# Fitting a helical minibinder to a diguanylate cyclase

A polar protein surface poses a difficult chemical problem: its side chains are already well served by water, and a binder must offer them something better. The site considered here, on a diguanylate cyclase from Acidobacteriota, combined arginine-bearing strands with loops rich in amides, hydroxyls and backbone polar groups. The binder was a helical protein of 90 residues.

Target sequence: MVASEITEIELDRDKLLREVAELVGAGLDRSEKIQKIADTVRLFGNYRWVGIYDVDEHQISVIAWSGIGAPAYPRFRVTQGLSGEAVRTRRTVISNDVANDPRYLTAFGNTQSEIIVPIIAEPGGPVIGTIDVESDQTDAFGNDDRLVLEECASLLAQL

Starting binder sequence: HMTPEERRRLIRAYRENMSRLIRLRMEYVDRAEEEFEDLSELYELMDRWEERGAEFFASGETPSEAERERFLEDFKRDMDRLIEEMRRRQ

Helix 1 of the binder ran from the target's V98–T106 loop past Y73 and Q80 to the strand carrying R75 and R77. Helix 2 faced the target's H58, Q59, R77 and Q80.

All structures and changes in binding described here came from computational prediction, with none measured in the laboratory. Each variant was made from the best design so far and compared with it, and its mutations were carried forward only if predicted binding improved.

## The rim around the target's arginines

In the starting binder, D47 on helix 2 formed a salt bridge with the target's R77. The mutation D47W was predicted to diminish binding, and the variant could not be placed reliably on the target. Tryptophan removed a negative charge and added a bulky ring, either of which may have been unwelcome beside the arginine.

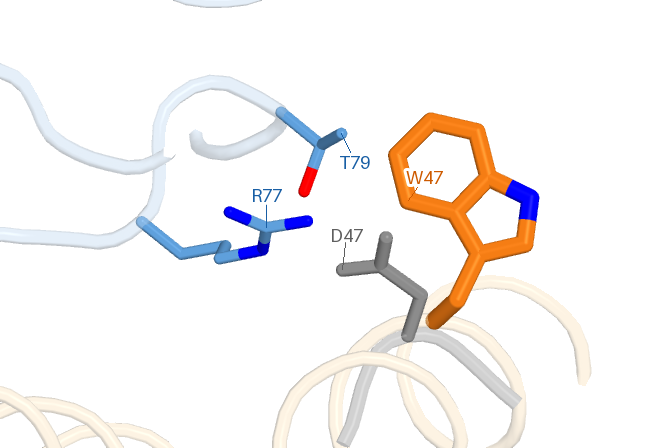
The D47W variant overlaid on the earlier pose near R77 and T79, with the old side chain gray, the new one orange and target residues blue. Each close-up shows one of several predicted models, with close polar atoms joined by dashes; the text counts only contacts that most of the models share.

E33Q/S40L altered a helix 1 glutamate paired with the target's R75 and a helix 2 serine that grazed its H58. Predicted binding was weaker, with no dependable bound arrangement. Loss of the salt bridge was a plausible cause, although the leucine could also have contributed.

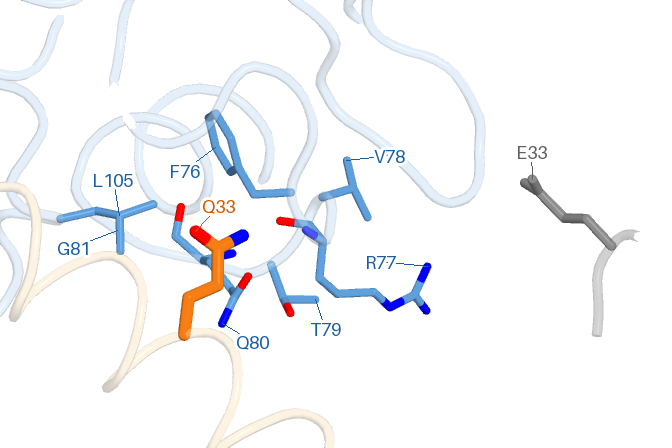
E33Q overlaid on the earlier pose, with target residues including F76, R77 and Q80.

R23M replaced a helix 1 arginine that only brushed the target's Y73. The mutation was predicted to diminish binding and left the binder's position uncertain. So marginal a contact did not explain the result.

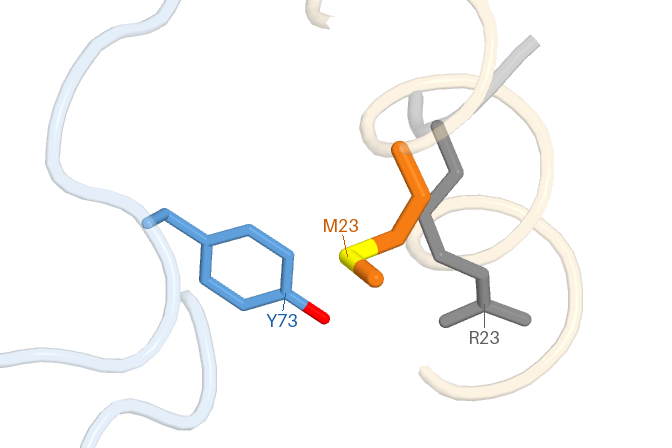
R23M beside the target's Y73.

R8E/E50S changed both helices: the binder's R8 had rested on the target's A99, and its E50 on Q80. Binding was predicted to be weaker, and no convincing complex emerged. The charge reversal near the loop or the shortened reach toward Q80 might have been responsible.

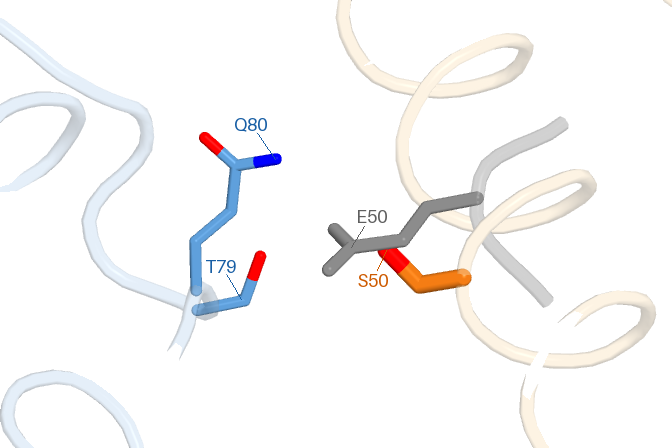
E50S overlaid on the earlier pose near the target's T79 and Q80.

The binder's D30, on helix 1, lay at the edge of contact with the target's R75. With D30L, predicted binding weakened and the model found no reliable placement. Charges attract over some distance, so the aspartate may have helped even without a close pairing.

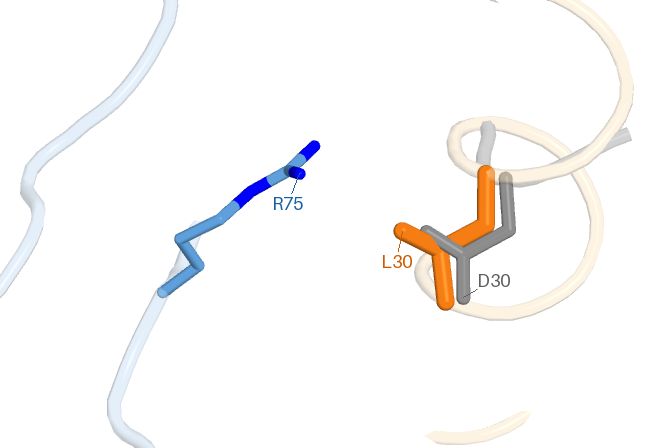
D30L overlaid on the earlier pose near the target's R75.

R25Q exchanged a helix 1 arginine that lay against the target's R77, close to its positive charge. Predicted binding was much stronger, and this variant became the best design so far. Q25 hydrogen-bonded to the target's Q80, while the binder's R8, I22 and M46 gained contacts with N100, L105 and R77, respectively. The neutral amide probably relieved electrostatic repulsion and let both helices settle against the surface.

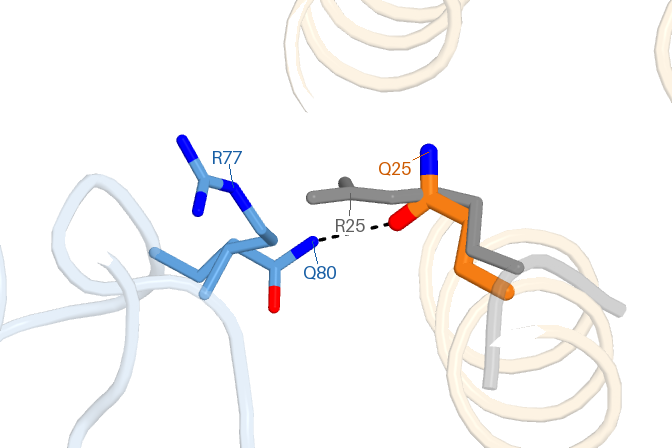
R25Q with the target's R77 and Q80.

In this design, the binder's E50 hydrogen-bonded to the target's T79 and leaned on Q80. E50L was predicted to diminish binding sharply. Leucine touched R77 and Q80 but could not bond to T79, and the binder's I22 and Q25 lost their hold on Q80. Nonpolar contact was apparently a poor substitute for a carboxylate among these polar groups.

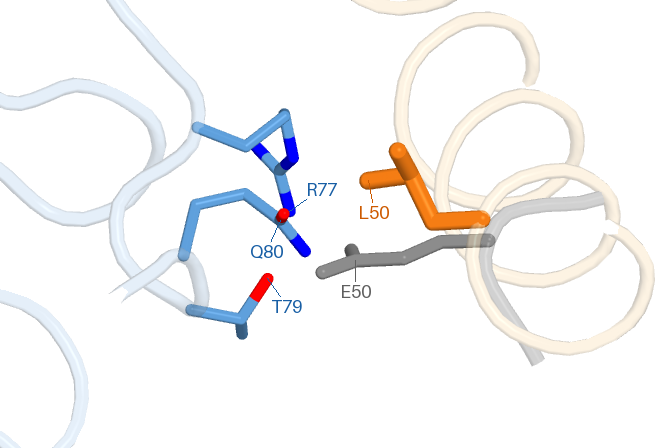
E50L with the target's R77, T79 and Q80.

## Along the length of the binding face

Y14H/M26W/Y43E changed widely separated positions. On helix 1, Y14 had lain against the target's P102 and M26 against R75 and F76. On helix 2, Y43 had covered H58, Q59 and R77 and hydrogen-bonded to Q59. Predicted binding was weaker. H14 made no lasting contact, W26 touched P74 and R75, and E43 formed hydrogen bonds with H58 and R77. The binder's I11 and R15 also withdrew from P102. Lost packing may have outweighed the new bonds, but no single mutation could be blamed.

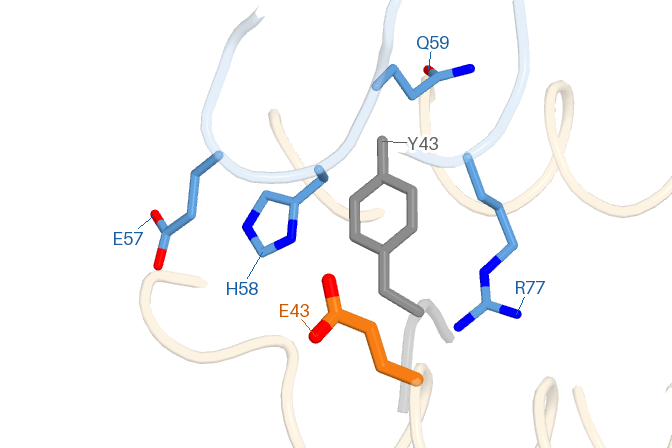
Y43E with the target's E57, H58, Q59 and R77.

R8Q/I11V/D30W involved helix 1 alone. R8 had contacted the target's A99 and N100, I11 had contacted N100 and P102, and D30 by now formed a salt bridge with R75. The variant was predicted to bind far more weakly. Q8 retained only N100, V11 kept its partners, and W30 lay against R75 and bonded to its backbone. The binder's S19 and I22 lost contact with Y73. Removing the acid may have mattered, as it appeared to in D30L, though the other mutations were not tested separately.

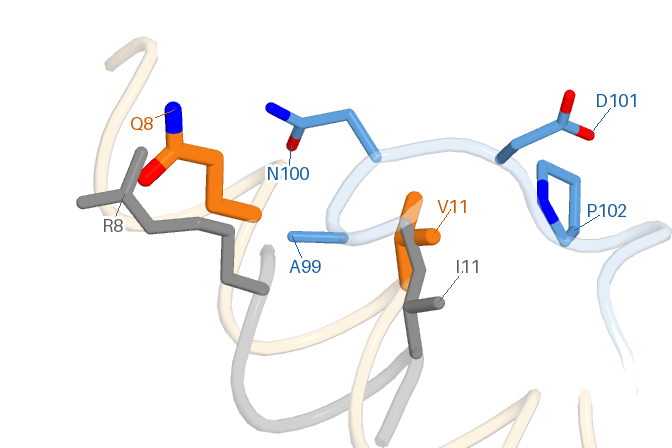
R8Q and I11V beside the target's A99, N100, D101 and P102.

Q25R/D30V replaced the binder glutamine bonded to the target's Q80 and the aspartate paired with R75. Predicted binding was much weaker, with no trustworthy docking. The variant restored a positive charge near R77 while removing a negative one near R75, and both probably worked against it.

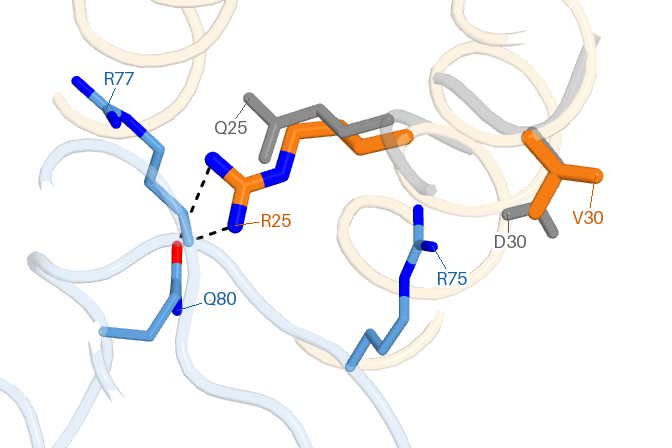
Q25R and D30V with the target's R75, R77 and Q80.

M18Q changed a helix 1 methionine that had no persistent partner on the target. It was predicted to boost binding and was kept. Q18 had no persistent partner either, while the binder's R8 lost contact with A99 and its R23 lost a hydrogen bond to Y73. The contacts offered no explanation for the gain.

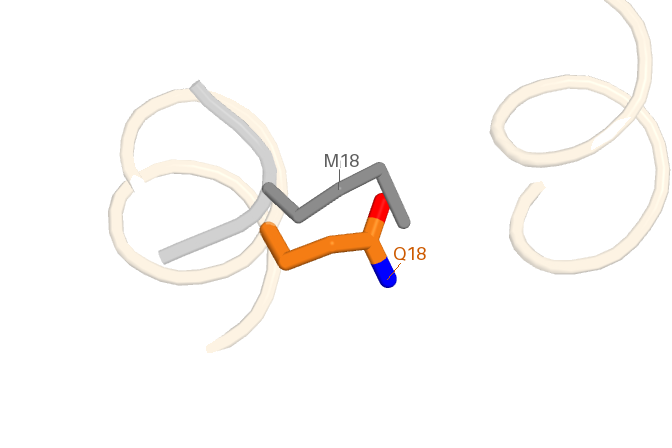
M18Q, with no target residue close enough to be drawn.

Next came R15Q/I22T/G53A. On helix 1, R15 had hydrogen-bonded to the backbone of the target's V98 and D101 and rested on P102 and Y104, while I22 had touched Y73, Q80 and L105. G53, on helix 2, had no regular contact. Predicted binding was stronger, and all three mutations were carried forward.

Q15 preserved the backbone bonds, and T22 stayed against Y73 and L105 while bonding to Q80. The binder's Q25 gave up its bond to Q80, and R23 regained its bond to Y73. A53 remained clear of the target, though alanine generally stabilizes a helix better than glycine. Any of these changes could have supplied the benefit.

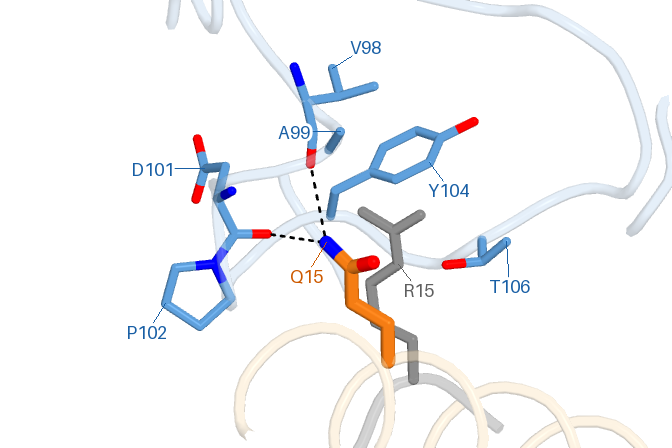
R15Q with target loop residues including V98, D101, P102 and Y104.

## Polar contacts from the loop to the strands

Q25K/E33M replaced a binder glutamine now only lightly touching the target's R77 and Q80, along with the glutamate paired with R75. The pair was predicted to diminish binding greatly, and the complex became uncertain. As with Q25R/D30V, adding a cation and removing an acid probably made the binder a poorer match for the arginines.

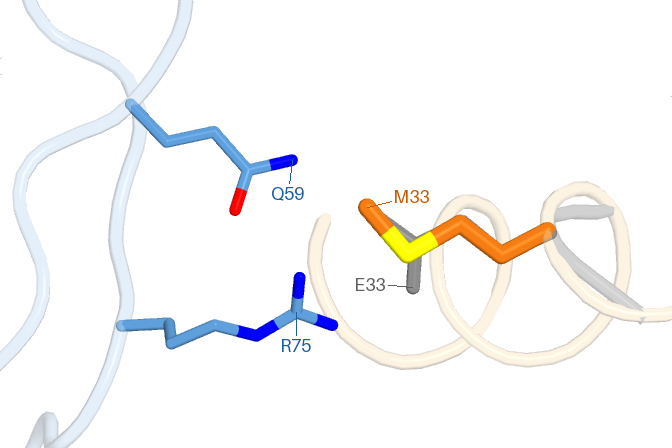
E33M overlaid on the earlier pose near the target's Q59 and R75.

E50D shortened the helix 2 acid that hydrogen-bonded to the target's T79 and Q80. Predicted binding was weaker. D50 kept those bonds and even added a salt bridge to R77, but the binder's M26 and Y43 no longer lay against that arginine. The shorter side chain may have secured its charge pair at the expense of the surrounding packing.

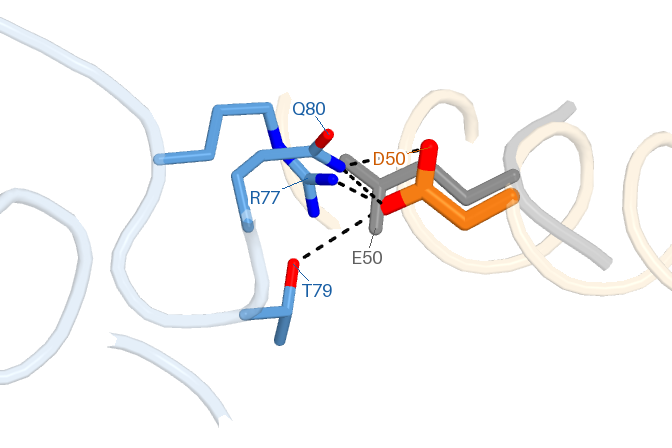
E50D with the target's R77, T79 and Q80.

Q15L/D47N changed the binder amide bonded to the backbone of the target's V98 and D101, and the aspartate paired with R77. Binding was predicted to be far weaker, and no credible bound position was found. Leucine's side chain cannot make hydrogen bonds and asparagine cannot form a salt bridge, so either loss could have been costly.

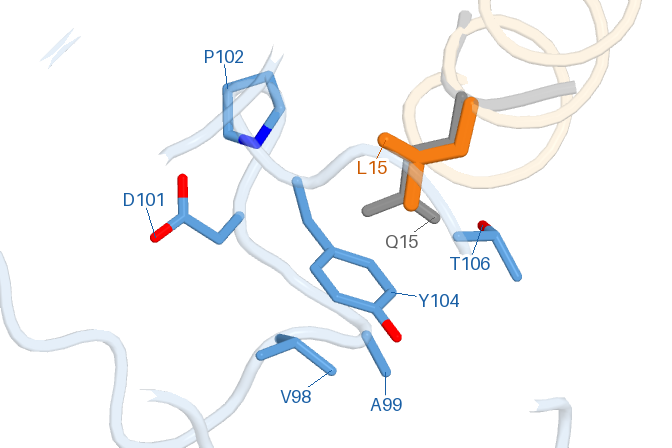
Q15L with target loop residues including V98, D101 and Y104.

D30E/D47E lengthened the binder aspartates that formed salt bridges with the target's R75 and R77, respectively. The pair was predicted to boost binding and was retained. Both glutamates only skimmed their arginines. Meanwhile, the binder's E50 exchanged its bond to Q80 for a salt bridge with R77, and Q18 bonded to Q80. Keeping negative charge nearby may have mattered more than keeping the original pairings, and glutamate's greater preference for helices might also have helped.

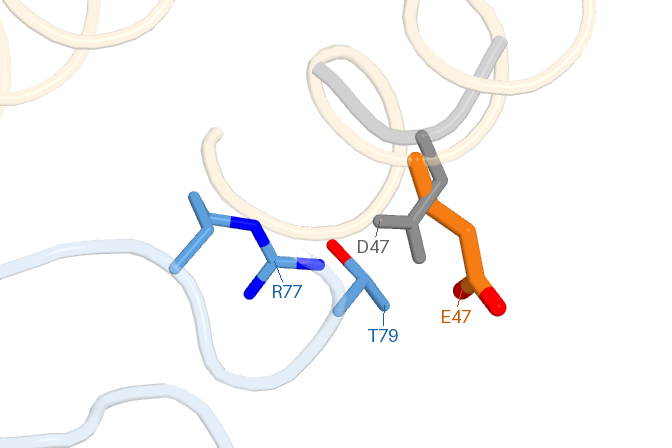
D47E with the target's R77 and T79.

The binder's T22 sat against the target's Y73 and L105. With T22L, predicted binding was weaker. Leucine reached F76 and Q80 as well, but the hydrogen bond to Q80 passed from the binder's Q18 to Q25. The larger side chain may have disturbed the polar arrangement around Q80 despite touching more of the target.

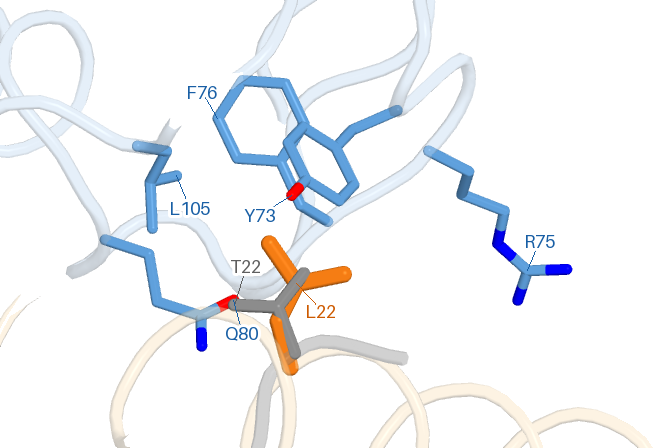
T22L with the target's Y73, R75, F76, Q80 and L105.

Q18M/E34A/E50R altered the binder glutamine bonded to the target's Q80, a helix 1 glutamate with no stable contact, and the glutamate linking R77 and T79. Predicted binding was much weaker, and the binder's placement was unresolved. Putting an arginine beside R77 was a likely cause, although Q18M also reversed an earlier favorable mutation and E34A removed further negative charge.

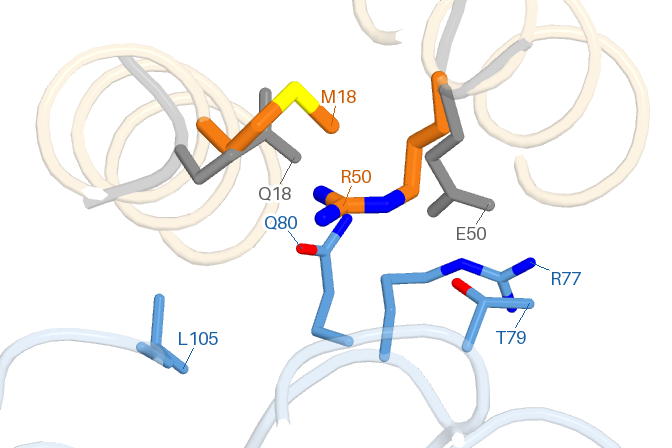
E50R and Q18M overlaid on the earlier pose near the target's R77, T79, Q80 and L105.

## What the target asks of a binder

The best design overall carried R15Q/M18Q/I22T/R25Q/D30E/D47E/G53A. Its interface was modelled with confidence, and its predicted binding was far stronger than that of the starting binder.

Final binder sequence: HMTPEERRRLIRAYQENQSRLTRLQMEYVERAEEEFEDLSELYELMERWEERAAEFFASGETPSEAERERFLEDFKRDMDRLIEEMRRRQ

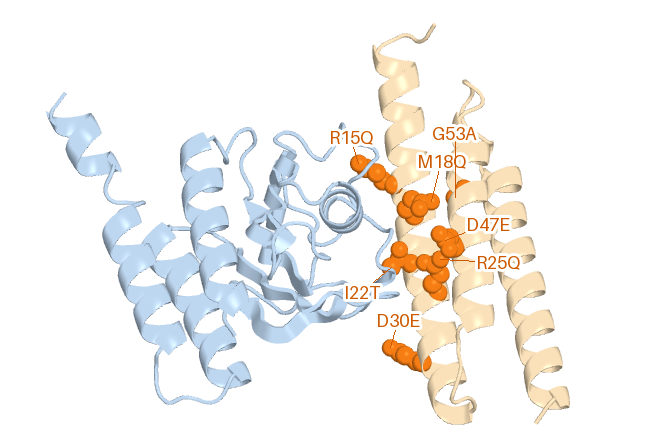
The whole final complex, with the target pale blue, the binder pale orange and side chains that differ from the start shown as orange spheres.

The predictions favored an acidic surface opposite the target's R75 and R77. Binder E33 paired with R75, E50 engaged R77 and T79, and glutamates at 30 and 47 lay nearby. At binder position 25, neutral glutamine in place of arginine gave the largest class of predicted gain from just one mutation.

Along helix 1, the favored design used compact polar side chains: Q15 for the backbone of the target's V98 and D101, Q18 for Q80, S19 for Y73, and T22 against Y73 and L105. Packing came from binder I11 and Y14 at the target's P102, R23 at Y73, M26 at R75 and F76, and Y43 and M46 at R77, with Y43 also bonding to Q59. Several of these residues were changed only in combination or not at all, so their individual importance remained uncertain.

The predictions argued against positive charge facing R77, against hydrophobic replacements for the acids at binder positions 30, 47 and 50, and against shortening E50 or enlarging T22 to leucine. An added contact was favorable, it seemed, only when it left the neighboring charge pairs, hydrogen bonds and packing well arranged.